Redesigning a minibinder for a Microvirga DUF3887 protein

The target is a DUF3887 domain-containing protein from Microvirga. Its binding site is centred on beta strands and their neighbouring loops, where aromatic and aliphatic side chains lie alongside charged ones.

Target sequence: MAAVLVSLLMTEVTLAQVGPHAVINVSQSLLSVYNARDAAALRELLAPDLQTKYSVEDLQLTLARCHGLTHEIERFSLPSWGARRYGFFGVYAENSVLEMVLEIDEDEKIIHWVITDDVTAKDQQCALGAMP

The binder is a 77-residue miniprotein with three helices.

Starting sequence: GVTKEERDDIAFGGRYLGLMAAKQGREATDEEVRAVIDEVLEVRGIDLPDEEYEKIFRWLVPIVKYWEKRYKKRLAQ

Modelled complex:
């Protein structure tokens, strides 16, 4: 029962989605553009609604606020357990270890992104998209 | 054994499990702790002897409990 169910689910999921690595792959693209401070490239990673909401200039300011918190990021951990389009990551930065939430849509575009020292805090200074 | 990066991945998986358990008002189960380890080993393609696996499990349990307690406190504020 479990083995047969898992096989059927994996077959359908594999055909219907990019794969379990999508949020990992987006996080690697994000790391690259983040450390480069490339706001135009960052914008290209965003879902259309967020691209409409944030100009390149807005993203330059967002990146500046984020870098004030992290400085350069050395790496992200693997995302938390089992999420296909949502990841909770460790952020290994120059002098700190922080938390990141990254959520993507079915086209592997960012719909929510936060870097913070406390994901449960009400105010987040380094964030894009609607807080859930 | 596992590398420092792999331990970090496992520790943050445990931290997230602590967060979810705290948000749900429950304790994480041993099965869930093992699932955190298993996922990292699978994604990284790591095969561990049973003895090394059990050492990681024993190490991870208190990390999950610590973050469960810490997030419970933060969520209550």
């Amino acid at each position: 029962m479990a083995a047969v169910l898992v096989s059927l689910l994996m077959t359908e999921v594999t055909l219907a989605q990019v794969g379990p690595h999508a949020v990992i792959n987006v996080s690697q693209s994000l790391l690259s553009v983040y450390n480069a401070r490339d706001a135009a490239a960052l914008r290209e990673l965003l879902a259309p609604d967020l691209q409409t909401k944030y100009s390149v200039e807005d993203l330059q300011l967002t990146l500046a606020r984020c870098h004030g918190l992290t400085h350069e990021i050395e790496r992200f951990s693997l995302p938390s357990w089992g999420a296909r389009r949502y990841g909770f990551f460790g952020v290994y930065a120059e002098n700190s270890v922080l938390e990141m939430v990254l959520e993507i849509d079915e086209d592997e575009k960012i719909i929510h992104w936060v870097i913070t020292d406390d994901v449960t805090a009400k105010d987040q200074q380094c964030a894009l998209g609607a807080m859930p | 054994g596992v590398t420092k990066e792999e331990r970090d991945d496992i520790a943050f998986g445990g931290r997230y499990l602590g967060l979810m358990a705290a948000k749900q008002g429950r304790e994480a189960t041993d099965e869930e702790v093992r699932a955190v380890i298993d996922e990292v080993l699978e994604v990284r393609g790591i095969d561990l002897p049973d003895e090394e696996y059990e050492k990681i499990f024993r190490w991870l349990v208190p990390i999950v409990k610590y973050w469960e307690k810490r997030y419970k406190k933060r969520l209550a504020q």

Every structure and outcome described here comes from computational prediction, and none has been measured. Each variant makes one or more swaps in the current lead, meaning the best binder so far, which at first is the starting design.

1. R15H/V40W changes Arg15 in helix 1, which forms a salt bridge with target Glu99, and Val40 in helix 2, which grazes target Leu78. Computed binding goes down. His15 hydrogen bonds to Glu99 and meets target Phe88, while Trp40 still only brushes Leu78. The pair probably gives up a charge attraction without burying much new surface.

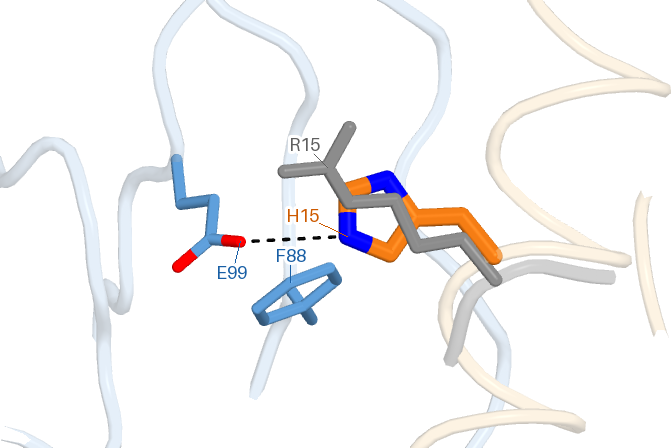
R15H beside target Phe88 and Glu99, with the old side chain in gray, the new one in orange and target residues in blue. In every panel, a dashed line is a polar contact in that particular model; the discussion ignores those that don't recur across predictions.

2. L75Y replaces a helix 3 leucine that rests against target Thr120. The swap is predicted to destabilize the complex. Tyr75 still reaches Thr120, but binder Tyr71 no longer does, suggesting that the larger ring displaces its neighbour.

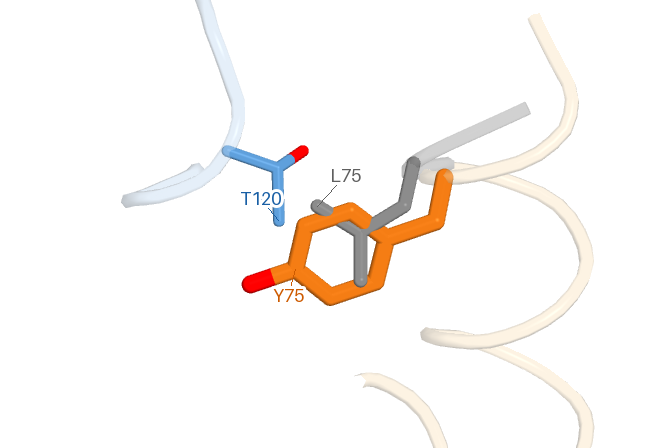
L75Y next to target Thr120.

3. D8Y alters Asp8 in helix 1, which pairs with the charge of target Arg75 and touches target Tyr92. Computed binding falls. Tyr8 lies against Tyr92 and makes a backbone hydrogen bond with it, but the salt bridge to Arg75 passes to binder Asp9. That apparently does not make up for losing the acid at position 8.

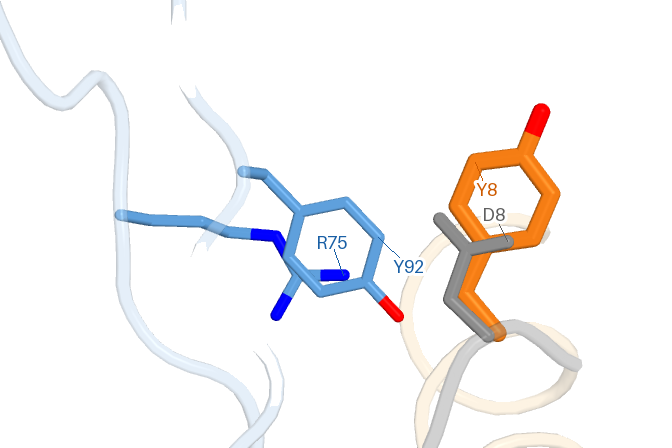
D8Y with target Arg75 and Tyr92.

4. D8S puts a small polar residue in place of the same aspartate, beside target Arg75 and Tyr92. The predicted complex is less stable. Ser8 hydrogen bonds to Arg75 and leaves Tyr92, and binder Asp9 again takes over the salt bridge. With both a large and a small neutral residue losing ground, charge seems to matter here.

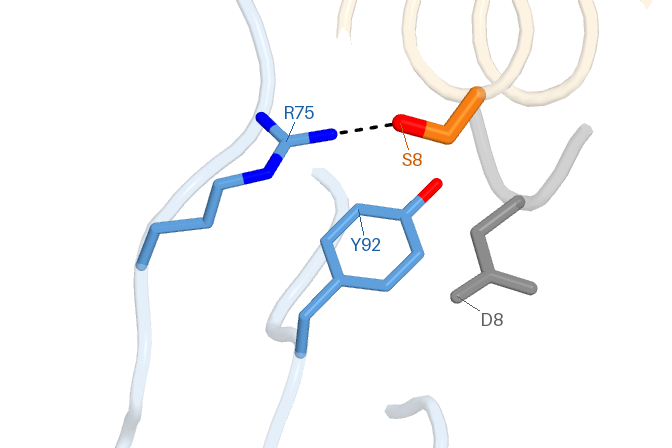
D8S near target Arg75 and Tyr92.

5. D9Y/R44Y changes Asp9 in helix 1 and Arg44 in helix 2. Both touch target Leu78, and Asp9 also hydrogen bonds to its backbone. Computed binding drops sharply, and the binder cannot be placed reliably. Losing the backbone bond is a plausible cause, but this variant does not separate the swaps.

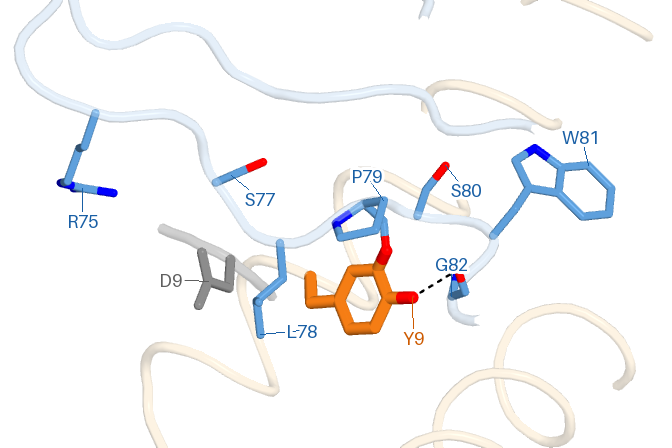
D9Y among target Arg75, Ser77, Leu78 and Trp81.

6. Y16P/Y71R removes two tyrosines. Tyr16 in helix 1 sits against target Ser80, Tyr86 and Phe88, while Tyr71 in helix 3 hydrogen bonds to target Glu99 and touches Thr120. The pair is predicted to destabilize the complex greatly. No dependable arrangement emerges, though proline often disrupts helices and either lost ring could matter.

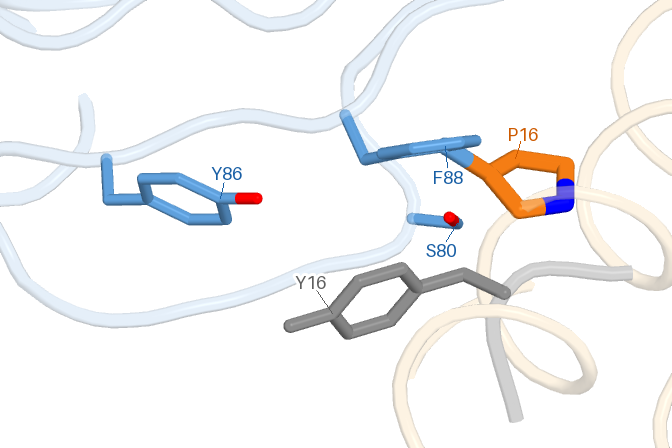
Y16P with target Ser80, Tyr86 and Phe88.

7. Y71L changes only the tyrosine that contacts target Glu99 and Thr120. Computed binding falls steeply, leaving the binder's position uncertain. This isolates Tyr71 as important, perhaps because leucine has neither its reach nor a hydroxyl to offer Glu99.

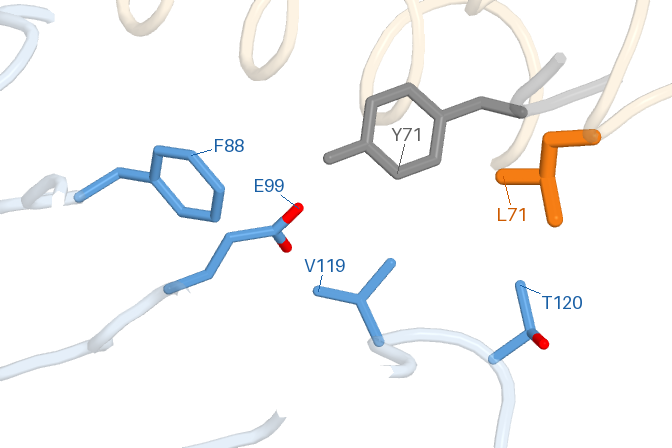
Y71L near target Phe88, Glu99, Val119 and Thr120.

8. E39L/R74K alters Glu39 in helix 2, which touches target Trp81 and hydrogen bonds to the Gly82 backbone, and Arg74 in helix 3, which bridges target Glu99 and Asp118. Computed binding goes down. Leu39 keeps only Trp81, Lys74 keeps only Asp118, and binder Asp8 loses its contacts. Lysine may be less able than arginine's broad tip to span both acids, although either swap could be responsible.

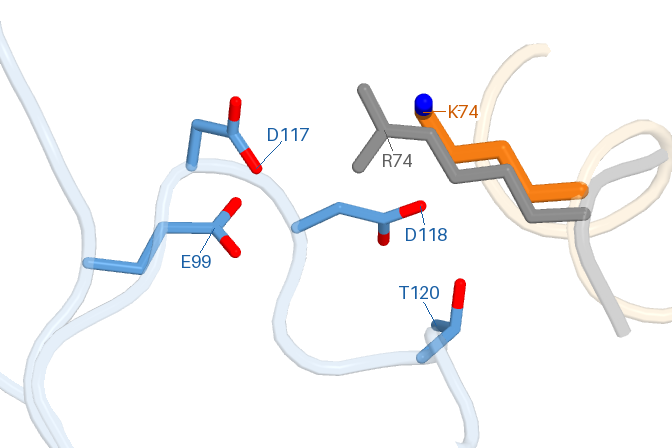
R74K with target Glu99, Asp117, Asp118 and Thr120.

9. D9L/F12Q replaces Asp9, bonded to the backbone of target Leu78, and Phe12 in helix 1, which covers target strand residues Phe88, Phe89, Gly90, Tyr92 and Val97. A large destabilization is predicted, with no trustworthy placement of the binder. Glutamine probably suits this largely nonpolar surface poorly, and a leucine side chain cannot hydrogen bond.

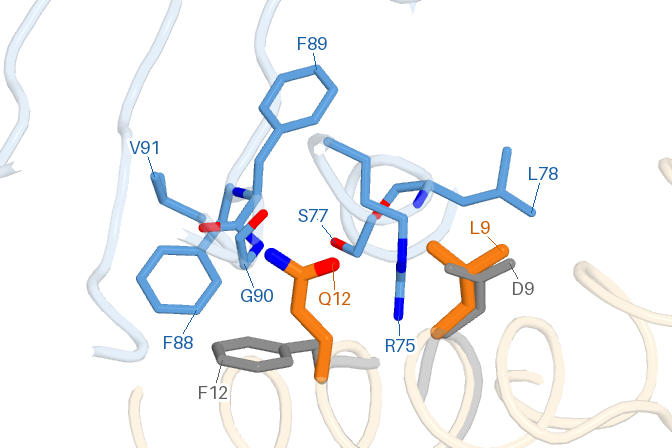
F12Q and D9L, laid onto the earlier design's pose, near target Arg75, Leu78, Phe88 and Gly90.

10. D8E/E39N lengthens the acid that meets target Arg75 and Tyr92, and replaces the glutamate at target Trp81 and Gly82. Computed binding goes up, and this variant becomes the current lead. Glu8 keeps both partners while binder Asp9 also pairs with Arg75, and Asn39 retains Trp81 without the Gly82 bond. Having both acids engage Arg75 may help, but each swap's share is unresolved here.

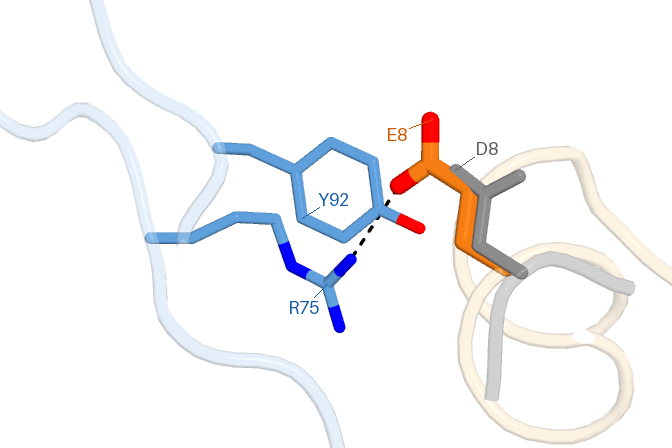
D8E beside target Arg75 and Tyr92.

11. V43F changes a helix 2 valine whose only contact is target Leu78. The swap is predicted to stabilize the complex and is carried into the current lead. Phe43 keeps Leu78 and extends to target His21, Ile24 and Trp81. Its ring likely fills a space between the target's helix and loop that valine leaves open.

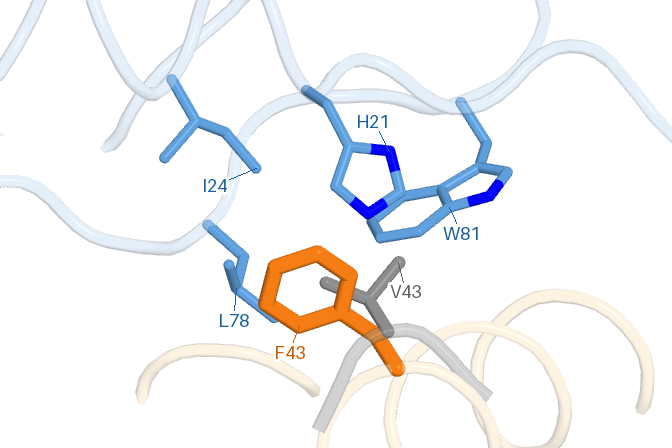
V43F among target His21, Ile24, Leu78 and Trp81.

12. N39E restores the original glutamate in place of Asn39, which lies against target Trp81. Computed binding declines. Glu39 only skims Trp81, and binder Val40 loses its contact with target Leu78. In this setting, the shorter, neutral amide seems to fit better beside the tryptophan.

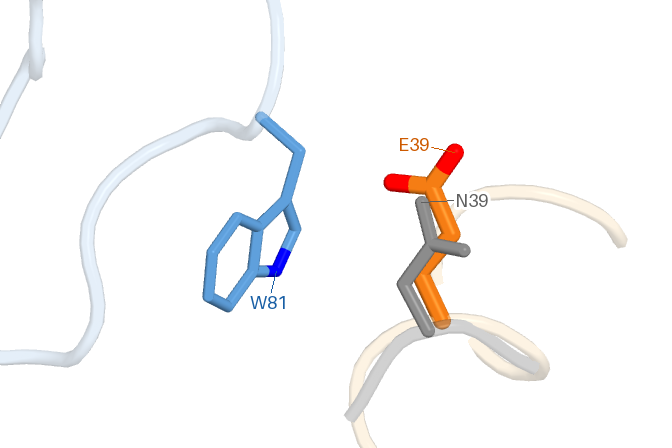
N39E next to target Trp81.

13. L19V/N39H changes Leu19 in helix 1, which touches target Phe88 and Val119, and Asn39 at target Trp81. The predicted complex is far less stable. The binder shifts, Val19 has no lasting contact, and His39 hydrogen bonds to the backbone of target Pro79. Some contacts appear elsewhere, but binder Phe43 leaves Trp81 and binder Tyr71 loses its bond to target Glu99. The cost may come from this wider rearrangement.

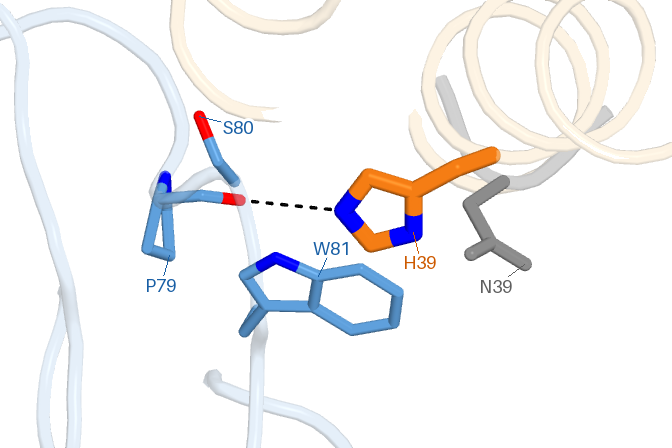
N39H with target Pro79, Ser80 and Trp81.

14. F43L/L75A shrinks Phe43, which meets target His21, Ile24, Leu78 and Trp81, and Leu75, which meets target Thr120. Computed binding goes down a long way. Leu43 reaches only Leu78, and Ala75 finds no stable partner. Lost packing in both places is the likely cause.

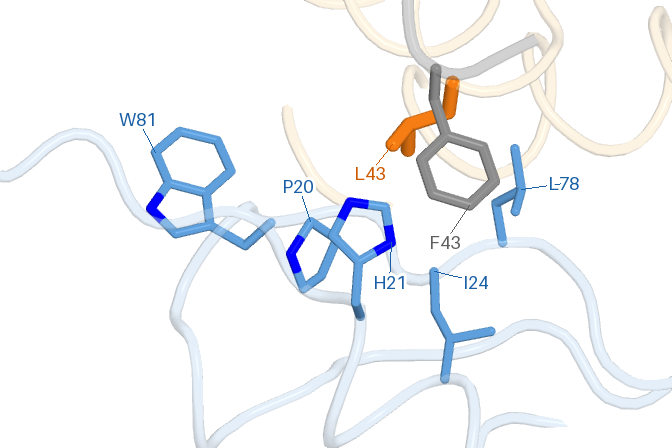
F43L near target His21, Ile24, Leu78 and Trp81.

15. R15K/Y16E alters Arg15, paired with target Glu99, and Tyr16, set against target Ser80, Tyr86 and Phe88. Together they are predicted to destabilize the complex. Lys15 preserves the salt bridge. Glu16 keeps Phe88 but exchanges its other partners for target Trp81, which binder Phe43 no longer touches. Position 16 looks the likelier cause, though it is not tested alone.

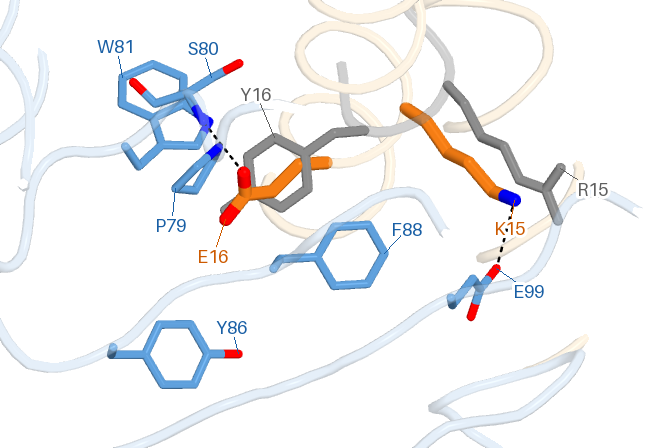
Y16E and R15K with target Ser80, Trp81, Tyr86, Phe88 and Glu99.

16. Y16W/F43V enlarges the ring at target Ser80, Tyr86 and Phe88, and removes the one at target His21, Ile24, Leu78 and Trp81. Computed binding drops greatly. Trp16 trades Tyr86 for Trp81, Val43 holds only Leu78, and binder Asn39 and Val40 lose their contacts. Undoing V43F probably explains part of the loss, so tryptophan's own effect is unclear.

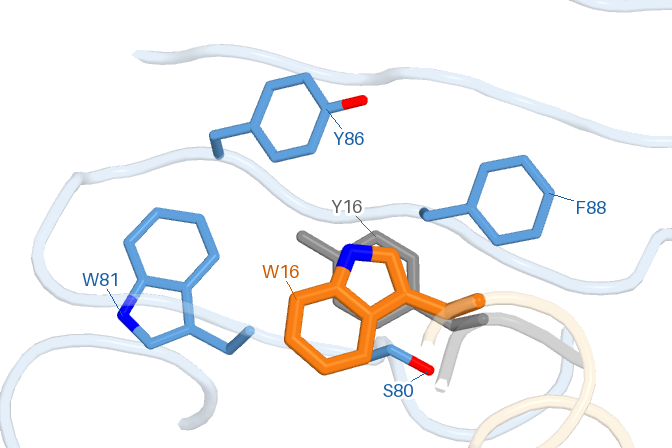
Y16W among target Ser80, Trp81, Tyr86 and Phe88.

17. F12H/R44A changes Phe12, on the target strands around Gly90, and Arg44, which touches target Leu78 and sits near the like charge of target Arg75. The variant is predicted to destabilize the complex severely, and its contacts cannot be read reliably. As with glutamine, a more polar residue at position 12 may be at fault, but Ala44 could contribute.

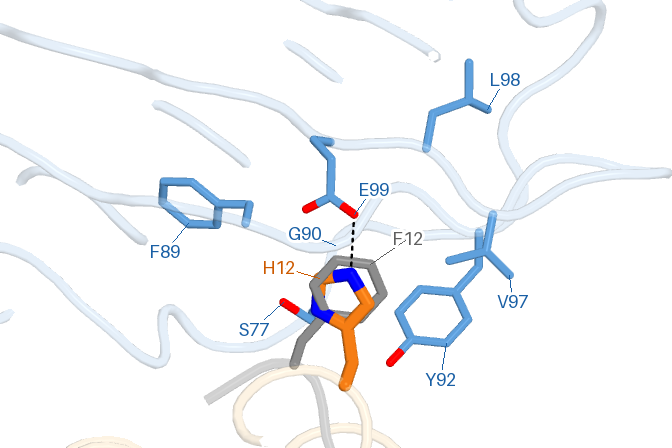
F12H near target Phe89, Gly90, Tyr92 and Val97.

18. R74D reverses the charge of the arginine that bridges target Glu99 and Asp118. Computed binding decreases. Asp74 touches target Thr120 but forms neither salt bridge and lies close to Asp118, so repulsion probably replaces attraction.

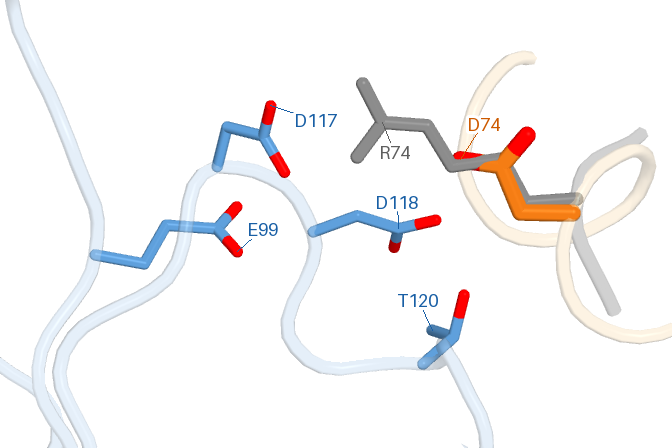
R74D beside target Glu99, Asp117, Asp118 and Thr120.

19. F12W/R44Y replaces Phe12, on the target strands, and Arg44, beside target Leu78 and Arg75. Computed binding rises, making this the current lead. Trp12 keeps the phenylalanine's partners, adds target Ser77 and Glu99, and hydrogen bonds to target Tyr92. Tyr44 holds Leu78 without placing a positive charge near Arg75. Either change could outweigh the contact that binder Leu19 loses with target Val119.

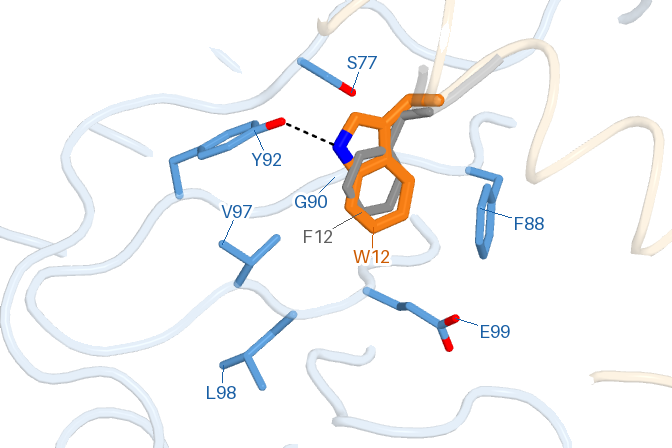
F12W with target Ser77, Phe88, Gly90, Tyr92, Val97 and Glu99.

The best design overall carries D8E/F12W/E39N/V43F/R44Y. Its computed binding is far better than that of the starting design, and its interface is predicted with confidence.

Final sequence: GVTKEEREDIAWGGRYLGLMAAKQGREATDEEVRAVIDNVLEFYGIDLPDEEYEKIFRWLVPIVKYWEKRYKKRLAQ

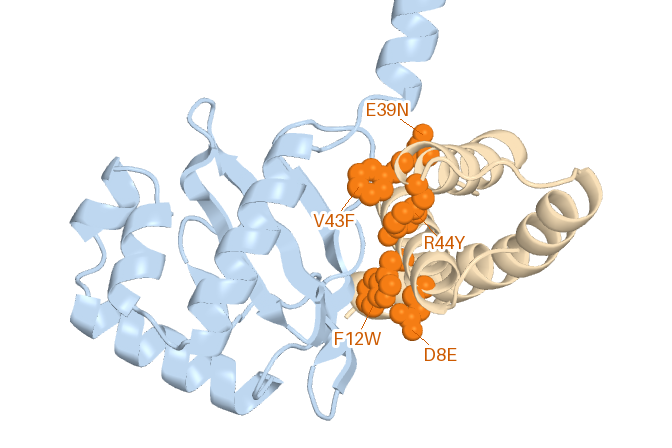
The whole final complex, with the target in pale blue, the binder in pale orange and side chains that differ from the start as orange spheres.

The predictions favor a binder with an aromatic centre and complementary charges around it. Position 12 suits a large ring over the target strands, with tryptophan in the best design, although its benefit is seen only together with binder Tyr44. Phenylalanine at 43 gives the clearest single gain, reaching target His21, Ile24, Leu78 and Trp81. Tyrosine at 71 is strongly preferred to leucine beside target Glu99. Binder Tyr16, Leu19 and Leu75 supply the surrounding packing, though the evidence for the first two comes from paired swaps.

Among the polar positions, the predictions favor acids at 8 and 9 facing target Arg75, arginines at 15 and 74 facing the acidic patch of target Glu99 and Asp118, and asparagine at 39 beside target Trp81. They argue against removing or reversing those paired charges, replacing the central rings with small or polar residues, and putting proline in helix 1. Added bulk that reaches no new target surface, as with tyrosine at 75, is also disfavored.